Fitting a minibinder to a Bet v I/Major latex protein domain

How does a helical binder grip a surface where greasy side chains, exposed backbone and opposite charges sit side by side? That was the problem posed by this site on a Bet v I/Major latex protein domain-containing protein from a flowering plant (Mesangiospermae). Its loops and short helices offered two phenylalanines and a valine to cover, polar groups to pair with, and an arginine close to a glutamate.

The target sequence: MKGQLSHELEVNVPAGQAWELYGTIKLVKLVEKEYDTVEEIEVVEGDGGVGTILHIKFKPGTPGFAGYKEKFIEIDNEKRVRVTDVVEGGYLDVGFTLFRVIFEIIEKGSDSCIIKSTIEYELREEAAANASFVSIDTVAKIAEISKNYLLNNRD

The starting design, a 69-residue minibinder: SDDEEEDLRIFRASARLLKNQFVGAGFTDEHSIRFFDATYEDAAEAAKETGDYNGYFQIFQERVRDFMQ

Predicted starting complex, target first:
Amino acid sequence: MKGQLSHELEVNVPAGQAWELYGTIKLVKLVEKEYDTVEEIEVVEGDGGVGTILHIKFKPGTPGFAGYKEKFIEIDNEKRVRVTDVVEGGYLDVGFTLFRVIFEIIEKGSDSCIIKSTIEYELREEAAANASFVSIDTVAKIAEISKNYLLNNRD
Amino acid sequence: SDDEEEDLRIFRASARLLKNQFVGAGFTDEHSIRFFDATYEDAAEAAKETGDYNGYFQIFQERVRDFMQ
Repeated sequence: MKGQLSHELEVNVPAGQAWELYGTIKLVKLVEKEYDTVEEIEVVEGDGGVGTILHIKFKPGTPGFAGYKEKFIEIDNEKRVRVTDVVEGGYLDVGFTLFRVIFEIIEKGSDSCIIKSTIEYELREEAAANASFVSIDTVAKIAEISKNYLLNNRD
Repeated sequence: SDDEEEDLRIFRASARLLKNQFVGAGFTDEHSIRFFDATYEDAAEAAKETGDYNGYFQIFQERVRDFMQ
């Protein structure tokens, strides 16, 4: 069983500034600081490039997973695309065979862009009901946090 | 069988995730916990008897979410 969800948020900043956030470790640091249910995001391996492994740890009592590991699979600076897969724990513990987040910064003009966030997932057929655990809300909240940061830190 | 053991393992892990959401939404009183646990046991028994782990997890989820409304 396969599925996909997406979210778009328009931000009145140049695409290059949004990409400097989304295409580097800066997004990870911002989420760790501003995302209320996140306790810590440990860089287990890498420096923010392809192959970087993060351990996302949530605050005690947070609904959902206690944590999971994800890996940066692709960073394309020309297309402004970043792909991240869950590689340990989290969704993989409940019958998911793929859980992939794709961030894309789409230029709208010299002073505006769209933050597009896509979740692609695959489930074992015996766990297809677990599609109901997938929500766009996390990546949409990251986009709102990022929009606020970008607007308050314009060049 | 090994396949059934894996299906049951995933079913249990998924139920723990749902329970974390249930408790996290504020359903922490004795009545709510007893409802959740009893509904889980009914669904798990039916899934084991029929081999339909996916179908009974879907029914389980729906019942839990109806209770939360």

The binder met the target with its first and third helices. Helix 1 ran from the target's Arg124 and Glu126, past Val94, to Gly64, Phe65 and Phe133, while helix 3 faced the stretch from Glu126 to Phe133. Every structure and every effect on binding described here was computed, and none was measured. Each mutant was made from the best design so far, called the parent, and compared with it.

Mutant 1. Q61Y, in helix 3, was predicted to weaken binding. The binder's Gln61 had hydrogen-bonded to the target's Ser132. Tyrosine bonded to that serine's backbone instead and lay against Ser132 and Phe133, while the binder's Arg65 lost its own bond to the serine. The added packing apparently could not replace what a slim, polar amide had offered. The starting design remained the parent.

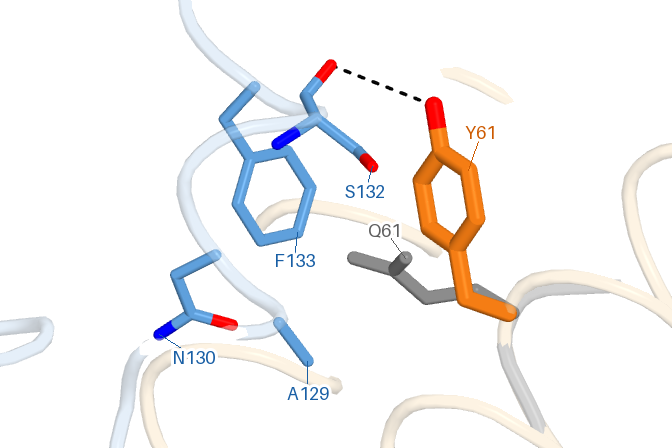
Q61Y near the target's Ser132 and Phe133, with the old side chain in gray, the new one in orange and target residues in blue. In every panel, a dashed line is a polar contact in that particular model; some don't hold up in repeat predictions, and the text doesn't count them.

Mutant 2. G24M in helix 1 and F57K in helix 3 together gave what was expected to be a much weaker binder. In the parent, Gly24 had only grazed the target's Pro63, and Phe57 had rested on the target's Phe133. The mutant could not be placed on the target with confidence, so there were no new contacts to read. A charged lysine beside an aromatic ring could have been costly, as could bulk in place of glycine. Both were dropped.

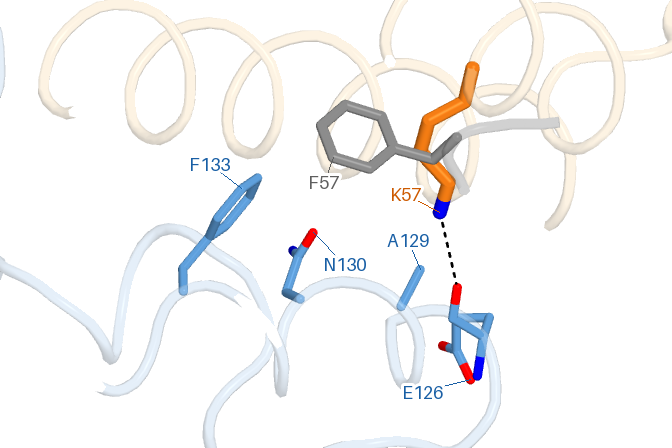
F57K with the target's Glu126, Ala129, Asn130 and Phe133.

Mutant 3. D3E in helix 1, combined with F57M in helix 3, was superior by the score. Neither acid at position 3 held a steady contact with the target. At position 57, the ring on Phe133 gave way to a methionine against the target's Ala129, and the binder's Gln61 gained a hydrogen bond to Asn130. A flexible side chain may have let helix 3 settle more comfortably, although the pairing left the credit unassigned. This mutant became the parent.

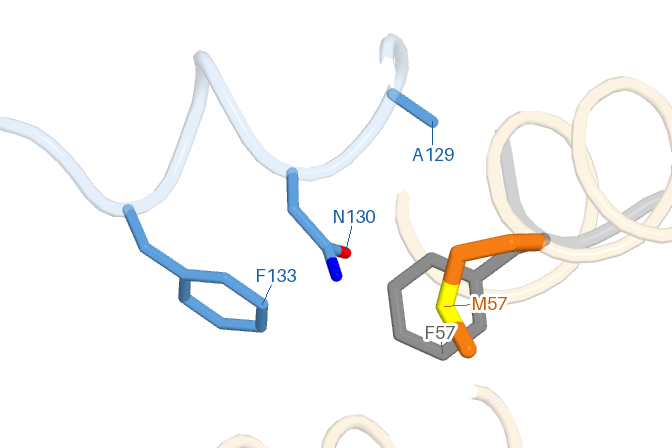
F57M beside the target's Ala129, Asn130 and Phe133.

Mutant 4. I10F in helix 1 with Q61L in helix 3 was predicted to weaken binding greatly. Phe10 kept isoleucine's contacts with the target's Val94, Gly95 and Arg124 and also reached Asp93. Leu61 leaned on Ala129 and Phe133 but could not make glutamine's hydrogen bonds to Asn130 and Ser132. Losing those bonds was a plausible cost, and the larger ring at position 10 may have added strain. Neither mutation was kept.

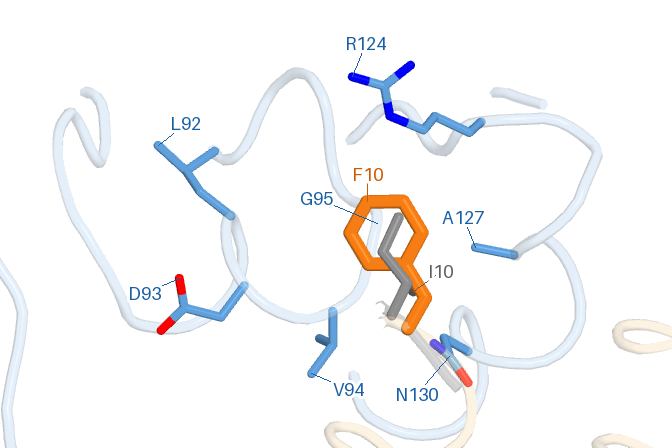
I10F among the target's Asp93, Val94, Gly95 and Arg124.

Mutant 5. N54W, in helix 3, was expected to hurt badly. Asn54 had nestled against the target's Glu126 and Ala128 and hydrogen-bonded to the backbone of Ala128 and Ala129. Small polar side chains often cap the exposed NH groups at the start of a helix in this way. Tryptophan lost those bonds and lay over Arg124, Glu126 and Ala127, while the binder's Ile10 came away from Arg124 and Met57 from Ala129. The ring probably both removed a cap and displaced its neighbors, and the parent stood.

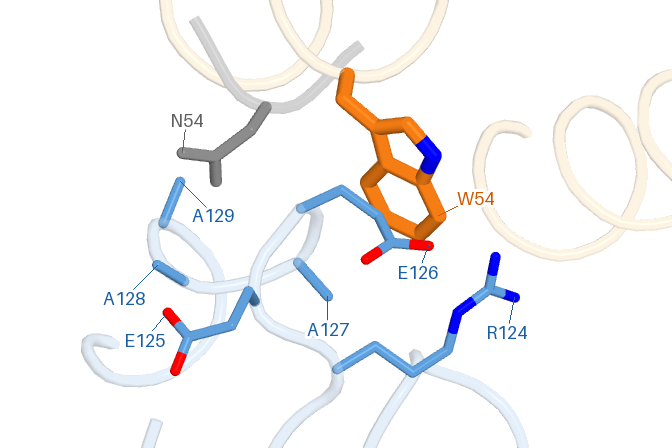
N54W along the target's Arg124 to Ala129.

Mutant 6. D7N, in helix 1, was predicted to strengthen binding. Asp7 had formed a salt bridge with the target's Arg124, but its negative charge also sat close to Glu126. Neutral asparagine hydrogen-bonded to the arginine and still touched the glutamate, and the binder's Asn54 gained a backbone-to-backbone bond with Glu126. Relief from repulsion seemed to be worth more than the salt bridge. Asn7 was carried forward in the new parent.

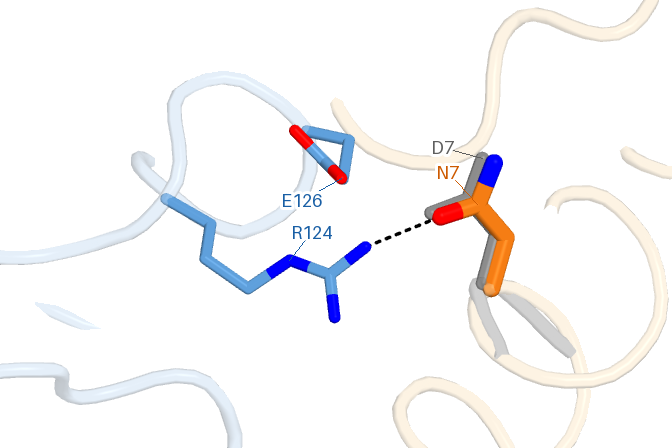
D7N next to the target's Arg124 and Glu126.

Mutant 7. N7D with L18K, both in helix 1, was inferior by the score. Aspartate restored the salt bridge to Arg124 along with the like-charge encounter with Glu126. Lys18 lay on the target's Phe133 as leucine had, and Arg65 lost its bond to Ser132. The returning acid was a likely cause, given the previous mutant, and the lysine's share was unclear. The parent was unchanged.

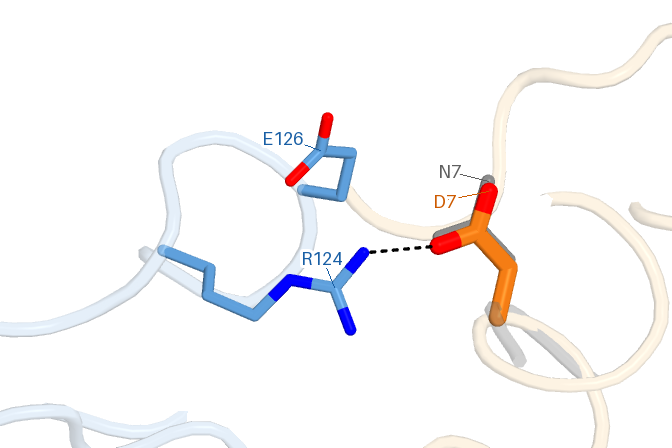
N7D with the target's Arg124 and Glu126.

Mutant 8. The helix 1 pair N7E and L18I was expected to make a weaker binder. Glu7 still touched Glu126 but made no bond to Arg124, and the parent's salt bridge from the binder's Glu6 to that arginine disappeared. Ile18 stayed on Phe133, which gained a contact with the binder's Ser14 and lost one with Gln21. An acid again seemed poorly suited to position 7, though isoleucine may have contributed. Both were discarded.

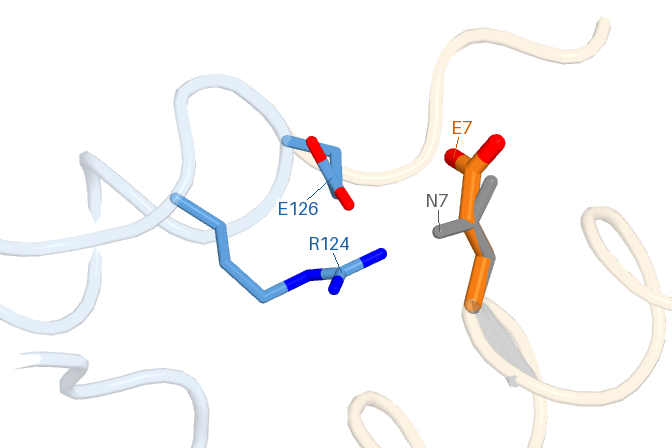
N7E alongside the target's Arg124 and Glu126.

Mutant 9. L17F in helix 1 and N54D in helix 3 left predicted binding about the same. Phe17 covered the target's Gly64, Phe65 and Phe133, just as leucine had. Asp54 preserved all of asparagine's contacts, including the backbone bonds to Ala128 and Ala129, as might be expected of another good helix-capping residue. The Glu6 salt bridge and the Arg65 hydrogen bond were lost without an evident net cost. With nothing gained overall, the parent stayed.

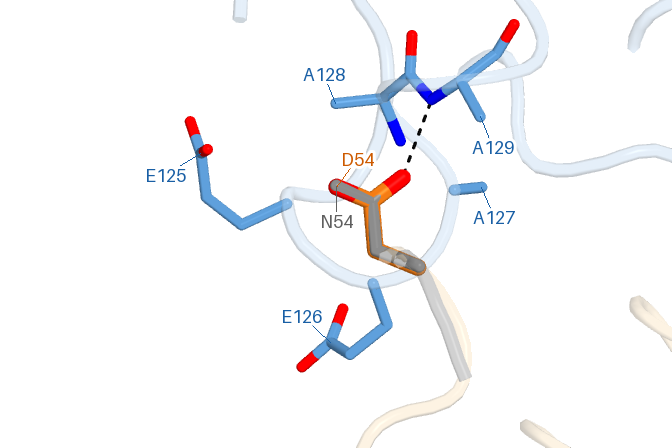
N54D against the target's Glu125 to Ala129.

Mutant 10. A13M in helix 1 plus Q61I in helix 3 was expected to hurt. Ala13 had scarcely reached the target's Asp93 and Val94, whereas methionine made firm contact with Asp93. Ile61 traded the hydrogen bonds to Asn130 and Ser132 for packing on Ala129 and Phe133. Methionine's effect could not be separated, but the result fitted the idea that position 61 preferred polar pairing to greasy contact. The pair was set aside.

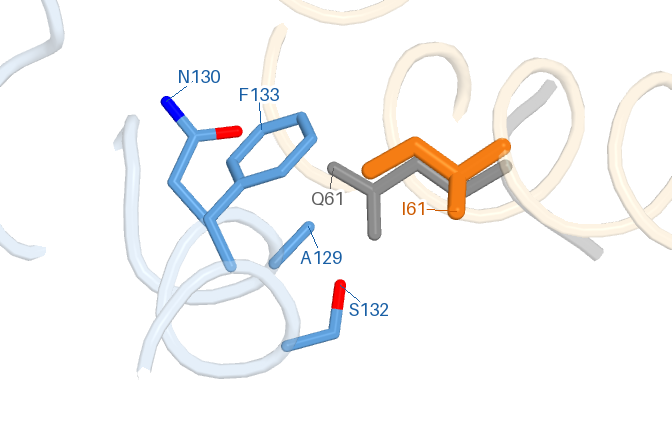
Q61I facing the target's Ala129, Asn130, Ser132 and Phe133.

Mutant 11. N7T and Q21A, both in helix 1, were about level with the parent by the score. Thr7 remained against Glu126 without bonding to Arg124. Ala21 gave up glutamine's contact with Phe133 and merely brushed Pro63. This suggested that being neutral mattered more at position 7 than bonding to the arginine, and that Gln21 contributed little. The parent was retained.

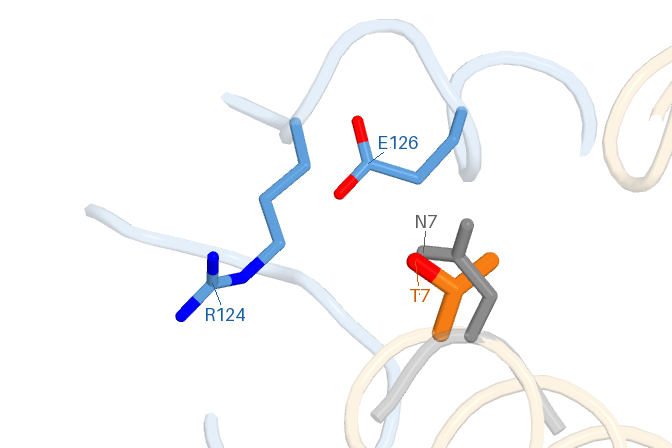
N7T near the target's Arg124 and Glu126.

Mutant 12. S14L, in helix 1, was predicted to weaken binding sharply. Serine had hydrogen-bonded to the target's Asn130. Leucine instead pressed on Val94, Asn130 and Phe133, and the whole binder shifted. Its Arg9 and Arg16 found new contacts, but Glu6 parted from Arg124, Asn7 from Glu126 and Ile10 from Gly95. The space probably suited a small polar group and could not take leucine without disturbance, so Ser14 stayed.

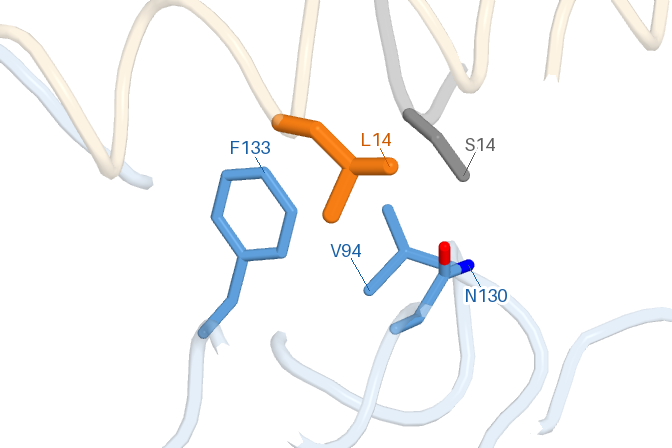
S14L amid the target's Val94, Asn130 and Phe133.

Mutant 13. L17I with Q21M, a turn apart on helix 1, was expected to make little difference. Ile17 held leucine's contacts with Gly64, Phe65 and Phe133, and Met21 added Gly64 to the Phe133 contact that glutamine had made. Arg65 again lost its bond to Ser132. This patch appeared to accept hydrophobic side chains of several shapes without rewarding extra coverage. The parent remained in place.

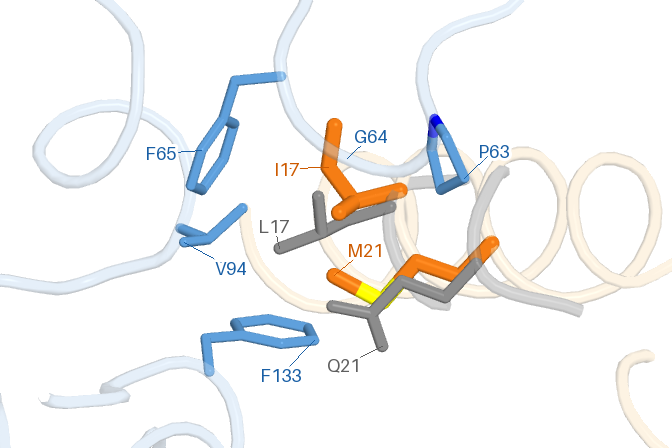
L17I and Q21M by the target's Pro63, Gly64, Phe65 and Phe133.

Mutant 14. M57F, in helix 3, was inferior by the score. The side chain left Ala129 and returned to Phe133, and Gln61 lost its hydrogen bond to Asn130. This reversed the contact changes of mutant 3 with Glu3 still present, which pointed to methionine as the source of that earlier gain. It was kept, and its advantage may have lain partly in letting Gln61 reach a second partner.

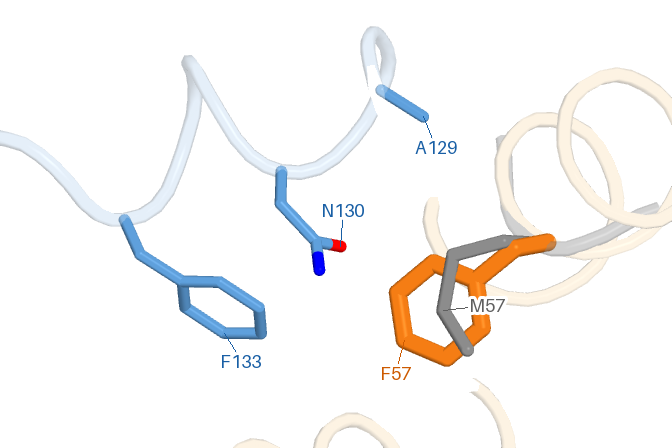
M57F with the target's Ala129, Asn130 and Phe133.

Mutant 15. Q58A and F60L, both in helix 3, had no clear effect on predicted binding. Position 58 only skimmed Ala129 before and after, and position 60 had no lasting contact with the target in either form. Gln61 picked up a bond to the backbone of Ala129, but the mutated side chains seemed too peripheral to matter. Neither was adopted.

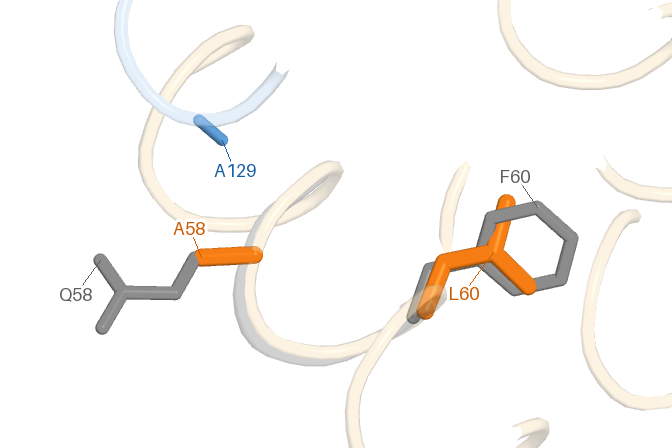
Q58A and F60L with the target's Ala129.

Mutant 16. A13G with S14L, neighbors in helix 1, was expected to be a weaker binder. Gly13, like alanine, hardly met Asp93 and Val94. Leu14 again replaced the hydrogen bond to Asn130 with packing, here on Asn130 and Phe133, and Met57 moved from Ala129 to Ala127. The penalty was milder than for S14L alone, perhaps because glycine gave the helix some slack, but the mutant was not kept.

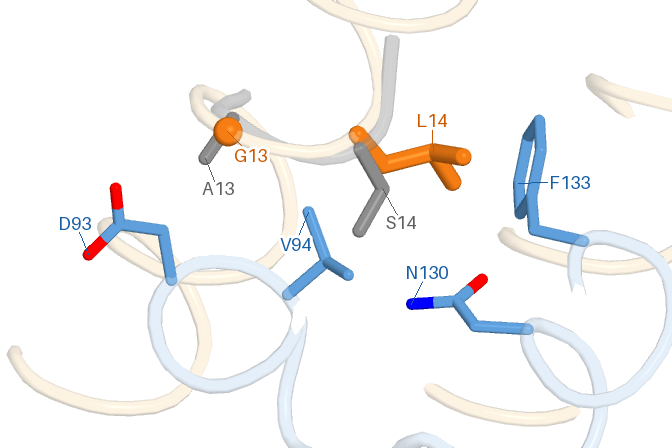
A13G and S14L near the target's Asp93, Val94, Asn130 and Phe133.

The best design overall was mutant 6, which carried D3E, D7N and F57M. It was far superior to the starting design by the score, and its interface was predicted with confidence. Glu3 came along with no demonstrated benefit, and in the final model it lay near the like charge of Glu126.

The final sequence: SDEEEENLRIFRASARLLKNQFVGAGFTDEHSIRFFDATYEDAAEAAKETGDYNGYMQIFQERVRDFMQ

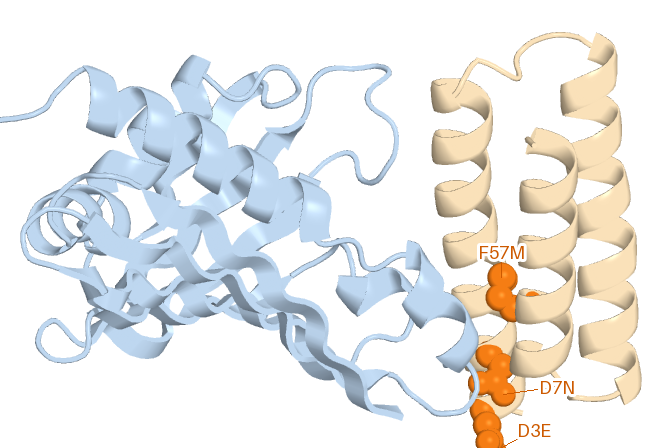
The final complex, with the target in pale blue, the binder in pale orange and the side chains that differ from the start as orange spheres.

What did this target want from a binder? The predictions favored polar side chains that fitted closely at three positions: Ser14 for the target's Asn130, Gln61 for Asn130 and Ser132, and asparagine at 54 for the backbone of Ala128 and Ala129, where aspartate also seemed acceptable. At position 7, between Arg124 and Glu126, they favored a neutral residue such as asparagine or threonine. The hydrophobic contacts came from Ile10 on Val94 and Gly95, Leu18 on Phe133, a leucine, isoleucine or phenylalanine at 17 over Gly64, Phe65 and Phe133, and methionine rather than phenylalanine at 57. Positions 21, 58 and 60 appeared forgiving. The changes to avoid, by these predictions, were an acid at 7 and large hydrophobic or aromatic replacements at 14, 54 or 61, where new packing never made up for the polar fit it displaced.